# An antibody Fv against a transcriptional regulator: design review

Target, a transcriptional regulator or one domain of it: MTEKSYAEMTEQELREEIARLKEKARKAEQLGIVNEYAVYERKATMAAAYLIDPGTIVKGELYRIDGAPGEFFKVEYLKGRFAWGYRLGGERFEEALPISILLPMKAGK

Starting Fv: VH: QVQLVQSGAEVKKPGASVKVSCKASGYTDIDDLMHWVRQAPGQGLEWMGYIFPLLGSTKYNEKFKGKATMTSDTSASTAYMELSSLRSDDTAVYYCARSEGVSLYFPYWGQGTTVTVSS VL: DIVMTQSPSTLSASVGDRVTITCKASQSISKYLAWYQQKPGKAPKLLISDASKLQSGVPSRFSGSGSGTEFTLTISSLQPDDFATYFCQQDKKDPLTFGQGTKLEIK

This is the structural model for those sequences.
Amino acid sequence: MTEKSYAEMTEQELREEIARLKEKARKAEQLGIVNEYAVYERKATMAAAYLIDPGTIVKGELYRIDGAPGEFFKVEYLKGRFAWGYRLGGERFEEALPISILLPMKAGK
Amino acid sequence: QVQLVQSGAEVKKPGASVKVSCKASGYTDIDDLMHWVRQAPGQGLEWMGYIFPLLGSTKYNEKFKGKATMTSDTSASTAYMELSSLRSDDTAVYYCARSEGVSLYFPYWGQGTTVTVSS
Amino acid sequence: DIVMTQSPSTLSASVGDRVTITCKASQSISKYLAWYQQKPGKAPKLLISDASKLQSGVPSRFSGSGSGTEFTLTISSLQPDDFATYFCQQDKKDPLTFGQGTKLEIK
Repeated sequence: MTEKSYAEMTEQELREEIARLKEKARKAEQLGIVNEYAVYERKATMAAAYLIDPGTIVKGELYRIDGAPGEFFKVEYLKGRFAWGYRLGGERFEEALPISILLPMKAGK
Repeated sequence: QVQLVQSGAEVKKPGASVKVSCKASGYTDIDDLMHWVRQAPGQGLEWMGYIFPLLGSTKYNEKFKGKATMTSDTSASTAYMELSSLRSDDTAVYYCARSEGVSLYFPYWGQGTTVTVSS
Repeated sequence: DIVMTQSPSTLSASVGDRVTITCKASQSISKYLAWYQQKPGKAPKLLISDASKLQSGVPSRFSGSGSGTEFTLTISSLQPDDFATYFCQQDKKDPLTFGQGTKLEIK
């Protein structure tokens, strides 16, 4: 099958690719190959960002970060499938996070 | 405009605990952090940590882990800091201070609470 | 930890003088430095954020400059109300740290 970019994939194709990458990550973890695990997990995260409409991410809003419990991200702007901003209470360093790892705040406010 | 009003001065014996309160009034954003800053007599300022009042999550300066405990009561717009196992070198003025958003400088300060630990 | 070192520790000056206080960081903090004024028995008051951004209500005789590791606070024409202790603070990363203070005394 001809390789497609994530932007060219359908939702079903993206979900299949994510499953394939997650399986590769599990295999790398089982074999103790830390660098390959990190690569496959990052690729799965990027593919998942193409399943999310960027318009659902709101500038100025605070989000939780998947995989970083207790950390929060304030979005300043979007570029492609990345949200640019700062971690609340963290180092003053603008960073880009894939929108797939931004989780809404709980309704406890 | 935010105002921070702290509880009054405390005199304690070594080994006791003290809980200082800081009540916020006026406009506050949900992503503003409440910090605690200590100033020992004749000395400079030390950042102790912050609490995120919305969720109660905290970050402590390593120097104060185990000594200080920060909590909040969002319904009362009040943050608390408790100092345990007080020693004479815990004698200081303790300030609450509020940052805005992702910035970590302090446009708003409480008036300070003097804690005196006398043997 | 990022160490903030102020100089001088004490400064004597007269009304009308130009005074400069310096603050050095042990590593680069970009522009993320604030200046505070503190009078005896009172909380610190924010004067300047982001190295040079004057806060609302702060007189224009106060100015700040610098980036990276070296920063200055300048009072262009000292007034009686300016005699106080001044602190710098880095807000680049935790733990947040302050300089040791500069006491500005009337001559």

The site comprised strand residues L62, F72, K74 and Y86, the L88–R92 loop, and loop residues G70, M105 and K106. At the start, the heavy chain (HC) covered the strands, L88, G89 and M105, while the light chain (LC) met E91 and R92. Binder residues are labelled HC or LC, target residues carry no prefix, and numbering is sequential along each chain. Every structure and outcome here was predicted, and none was measured. Each trial was built on the best design so far, called the parent.

## 1. LC D94P

LC D94P was predicted to boost binding and was carried forward. The CDR-L3 aspartate had only grazed G89, whereas proline rested against G90, and HC Y50 gained a hydrogen bond to the G89 backbone. A compact, uncharged ring probably suits this glycine-rich turn.

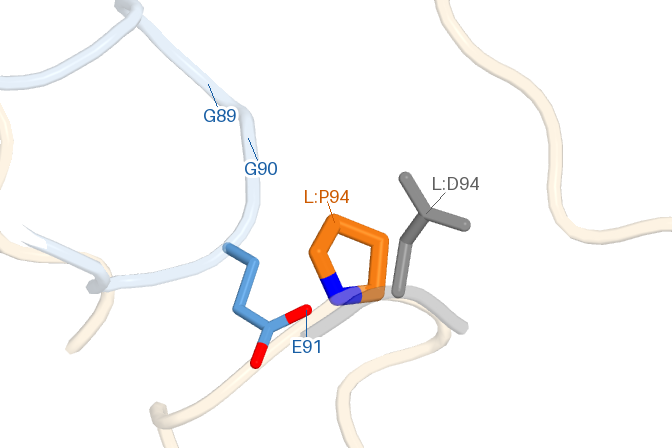
LC D94P, with the old side chain gray, the new one orange, and target G89, G90 and E91 blue. The close-ups each come from a single predicted structure, whose polar contacts are dashed; some don't hold up in repeat predictions, and the text doesn't count them.

## 2. LC K92Y

With LC K92Y, the design ranked lower, and the parent stayed. Tyrosine kept the backbone pairing with R92 and hydrogen-bonded to E91, but gave up lysine's salt bridge to E91 and its additional bond to the R92 backbone. Positive charge appears useful beside that glutamate.

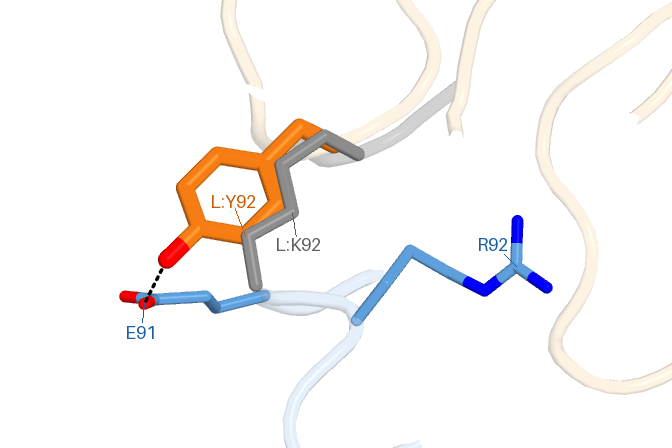
LC K92Y beside target E91 and R92.

## 3. HC D31Y

HC D31Y left predicted binding about the same and was not adopted. This CDR-H1 position traded a salt bridge to K74 and packing against K74 and L88 for contact with L62, while HC F52 lost M105. The new hydrophobic contact may have offset those losses.

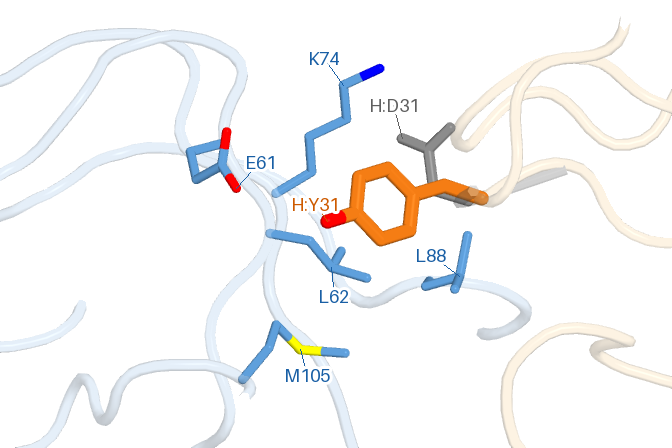
HC D31Y among target E61, L62, K74, L88 and M105.

## 4. LC D91W and LC K92L

Together, LC D91W and LC K92L made a far poorer predicted binder, and both were dropped. The original residues had formed salt bridges with R92 and E91, respectively. The variant could not be placed reliably, so its contacts are unknown. Lost charge pairing is a plausible cause, though neither change was isolated.

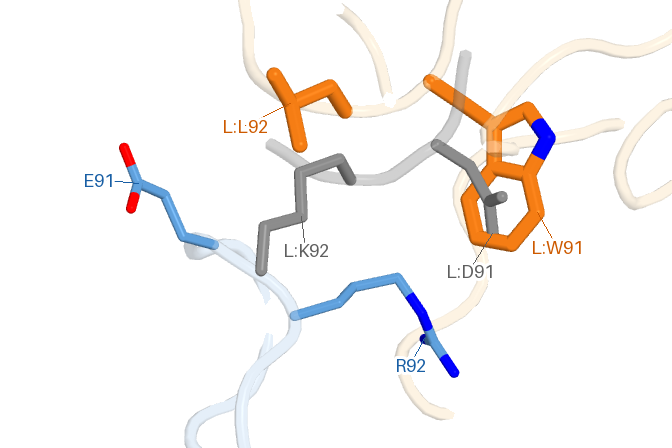
LC D91W and LC K92L with target E91 and R92.

## 5. HC L55A

After HC L55A, the modelled interaction got stronger, and this variant became the parent. In CDR-H2, alanine still touched F72, although both it and HC F52 lost M105. Elsewhere, R92 gained a hydrogen bond from HC S103 and a salt bridge from LC D50. The smaller side chain may have let the Fv settle toward R92.

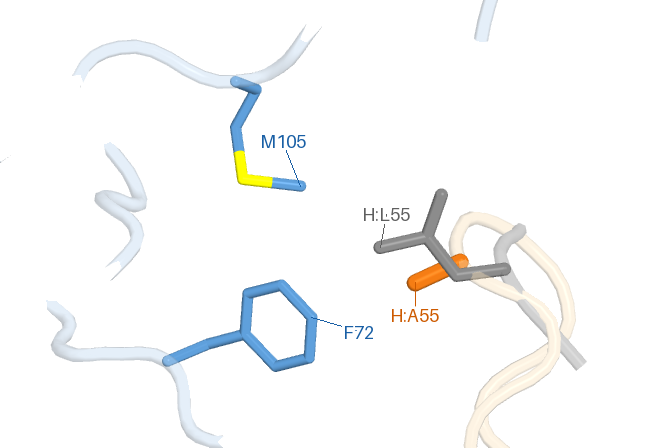
HC L55A near target F72 and M105.

## 6. HC S103Q

HC S103Q ranked level with the parent, so serine remained. In CDR-H3, glutamine lay against R92 where serine had hydrogen-bonded to it, suggesting that this particular bond was replaceable.

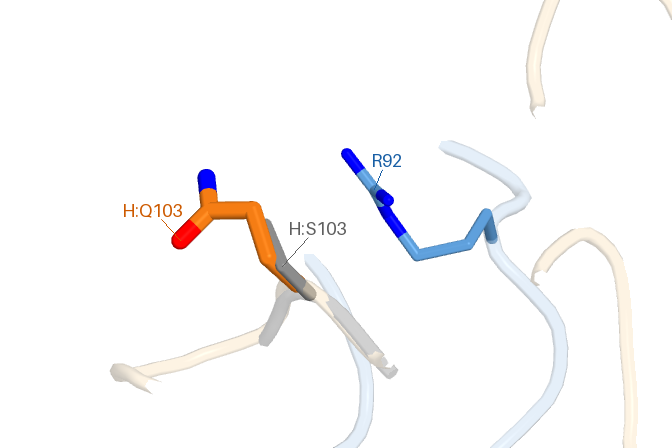
HC S103Q next to target R92.

## 7. LC Y32D

LC Y32D was predicted to diminish binding sharply and was discarded. The CDR-L1 tyrosine had lain against R92, and the variant yielded no dependable model of the complex. Aspartate can pair with arginine, but LC D50 and LC D91 already did so. The change probably removed a supporting ring while crowding negative charges together.

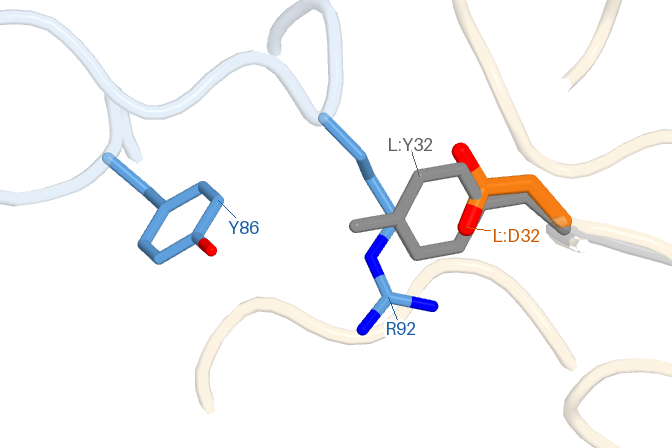
LC Y32D, overlaid on the parent's pose, with target Y86 and R92.

## 8. HC A55I and HC S103R

The variant carrying HC A55I and HC S103R was expected to be a weaker binder and was set aside. Isoleucine reached M105 as well as F72, while arginine only brushed R92 and lost serine's hydrogen bond. Renewed bulk in CDR-H2 or repulsion between the arginines could be responsible.

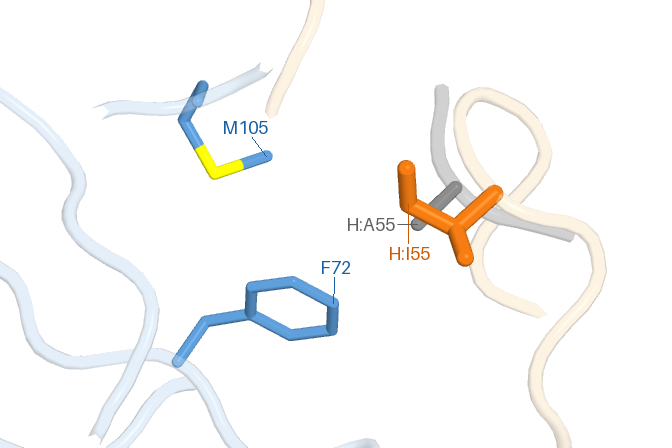
HC A55I with target F72 and M105.

## 9. HC L33W

HC L33W ranked far lower, leaving the parent in place. The CDR-H1 leucine had sat against L88. Tryptophan touched both L88 and G89, and HC V102 gained L88, but HC F52 lost L88 and HC L104 lost G89. The large ring seems to have displaced its neighbours from the loop.

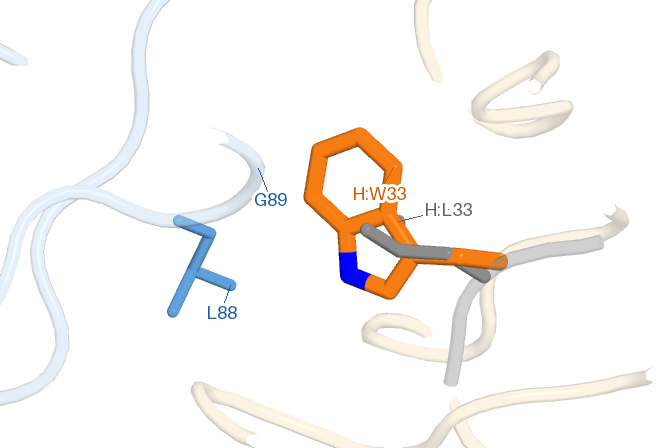
HC L33W beside target L88 and G89.

## 10. LC K92R and LC P94E

Combining LC K92R with LC P94E made the modelled interaction much weaker, and neither was kept. Arginine reproduced lysine's contacts, glutamate added hydrogen bonds to the G90 backbone, and HC D31 gained packing against K74. However, HC Y50 lost its bond to G89, and HC S103 its bond to R92. Removing proline may have unsettled the fit, but the two changes cannot be separated.

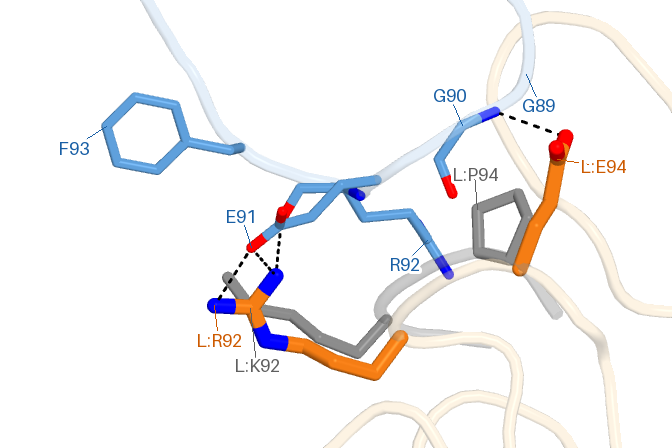
LC K92R and LC P94E along target G89, G90, E91, R92 and F93.

## 11. LC P94H

LC P94H gave a poorer predicted binder, so proline stayed. Histidine kept contact with G90 and hydrogen-bonded to the G89 backbone, and HC D31 gained packing against K74. Yet HC Y50 lost its own bond to G89, and R92 lost its bonds to HC S103 and LC D50. Proline's value may lie in the surrounding contacts it permits.

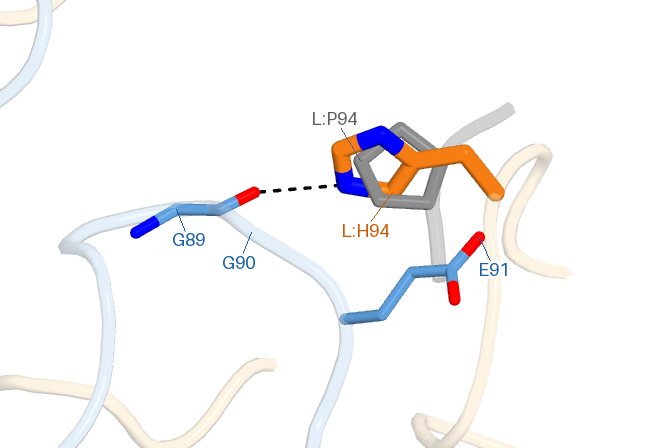
LC P94H near target G89, G90 and E91.

## 12. HC L54D

HC L54D made no appreciable difference to predicted binding and was not retained. Aspartate largely withdrew from M105, which HC F52 picked up. R92 lost its bonds to HC S103 and LC D50 but gained one to the HC V102 backbone, so the rearrangements may have balanced out.

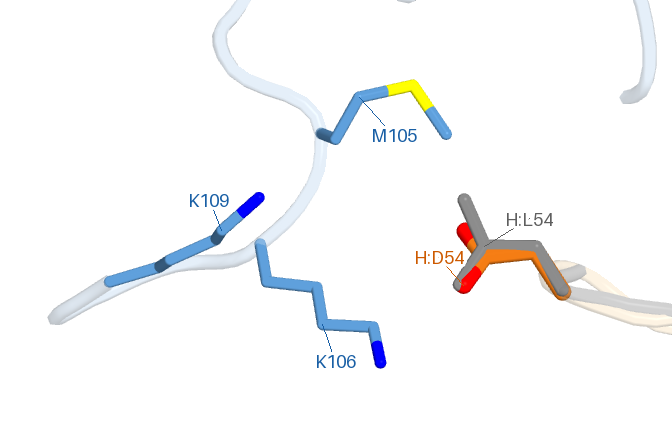
HC L54D with target M105, K106 and K109.

## 13. HC L33Q

HC L33Q was predicted to diminish binding, and leucine was kept. Glutamine made only glancing contact with L88, although HC V102 now reached that residue. Taken with the tryptophan result, this suggests a need for a hydrophobic side chain of moderate size.

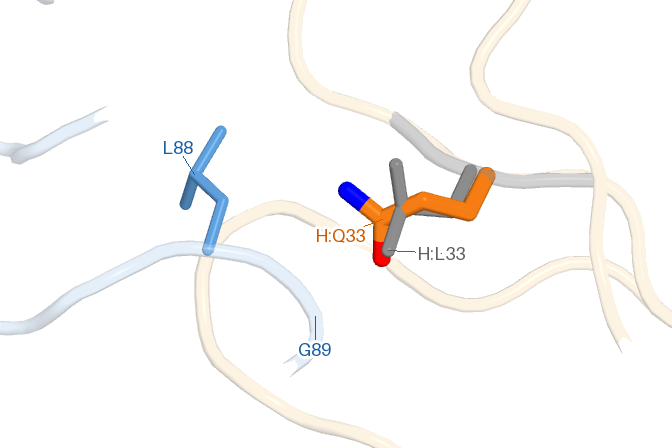
HC L33Q next to target L88 and G89.

## 14. HC L54Y and HC S57T

With HC L54Y and HC S57T, the design ranked higher and became the parent. Tyrosine lay against M105 as leucine had, and threonine, like serine, only skimmed G70 and F72. The contacts do not explain the gain, and neither change can be credited alone.

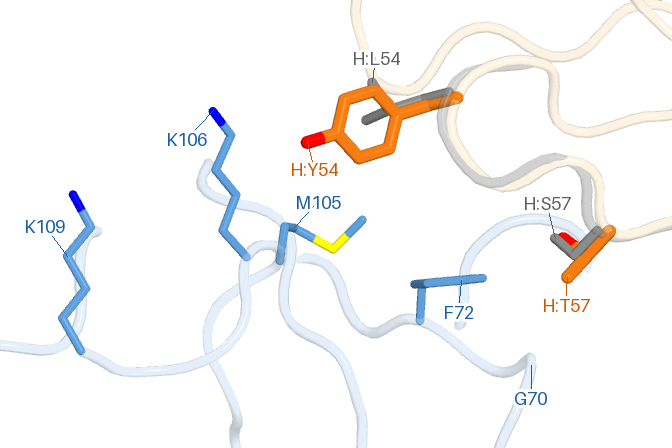
HC L54Y and HC S57T among target G70, F72, M105, K106 and K109.

## 15. HC F52V

HC F52V weakened the modelled interaction and was dropped. Phenylalanine had spanned L62, F72, L88 and M105, whereas valine scarcely reached L88. HC I30 and HC D31 picked up L62, and HC T57 bonded to the G70 backbone, but R92 lost its bonds to HC S103 and LC D50. Valine was probably too small for this hydrophobic patch.

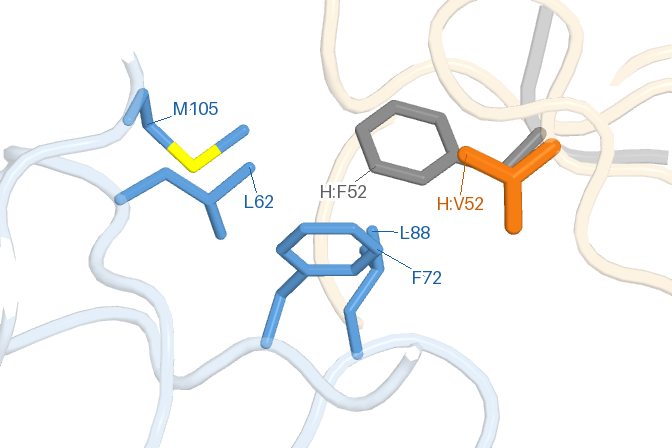
HC F52V with target L62, F72, L88 and M105.

## 16. HC Y50K and LC Y32F

Pairing HC Y50K with LC Y32F produced a poorer predicted binder, and the parent stood. Lysine stayed against G89 but lacked tyrosine's hydrogen bond to its backbone, while phenylalanine preserved the packing with R92. The missing bond is a plausible cause, although neither change was tested alone.

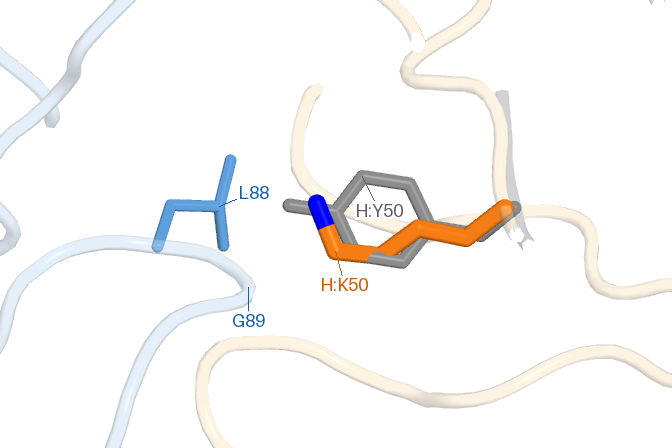
HC Y50K beside target L88 and G89.

## 17. HC I30F

HC I30F ranked about even with the parent and was not carried forward. The CDR-H1 isoleucine had no consistent target contact, and phenylalanine reached L62. Since HC F52 already covered L62, further packing there may have added little.

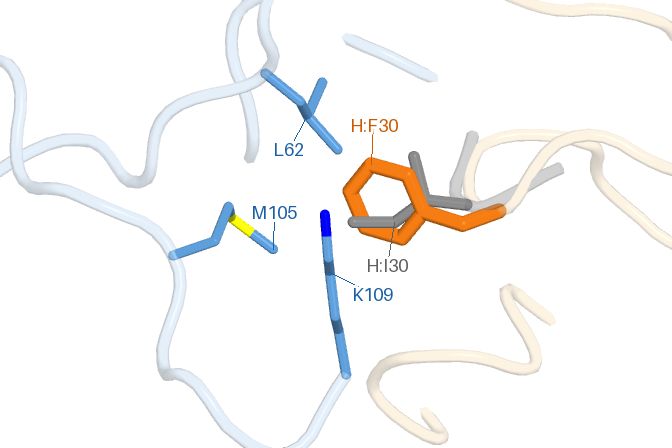
HC I30F near target L62, M105 and K109.

## The best design and what the target wants

The best design came from trial 14 and carried LC D94P, HC L54Y, HC L55A and HC S57T. It ranked far higher than the start, and its interface was predicted with moderate confidence.

Final Fv: VH: QVQLVQSGAEVKKPGASVKVSCKASGYTDIDDLMHWVRQAPGQGLEWMGYIFPYAGTTKYNEKFKGKATMTSDTSASTAYMELSSLRSDDTAVYYCARSEGVSLYFPYWGQGTTVTVSS VL: DIVMTQSPSTLSASVGDRVTITCKASQSISKYLAWYQQKPGKAPKLLISDASKLQSGVPSRFSGSGSGTEFTLTISSLQPDDFATYFCQQDKKPPLTFGQGTKLEIK

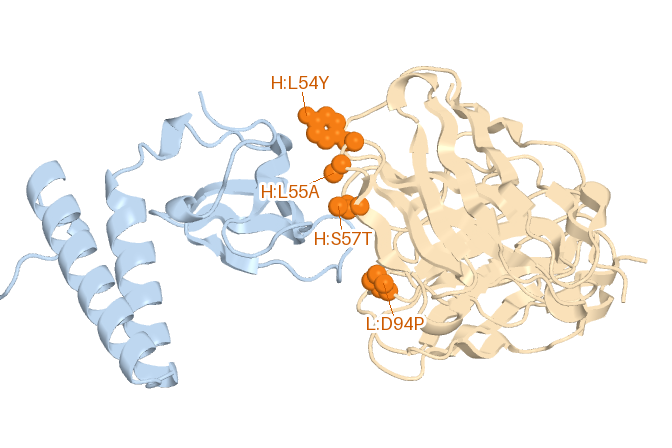
The final complex, with the target pale blue, the binder pale orange, and side chains that differ from the start as orange spheres.

On the hydrophobic patch of L62, F72, L88 and M105, the predictions favor a broad aromatic at HC F52 and a medium aliphatic at HC L33. They also favor a small residue at HC A55, flanked by the HC Y54 and HC T57 pair. At the G89–G90 turn, they favor LC P94, with HC Y50 bonding to the target backbone. At the loop's charged end, they favor positive LC K92 against E91, and acidic LC D50 and LC D91 plus the LC Y32 ring around R92. HC V102 and HC L104 also lined the interface but were never varied.

HC positions 30, 31, 54 and 103 each tolerated a single change without predicted gain. The predictions argue against enlarging HC L33 or making it polar, shrinking HC F52, swapping the LC Y32 ring for an acid, replacing LC P94, or removing the CDR-L3 charges that pair with E91 and R92.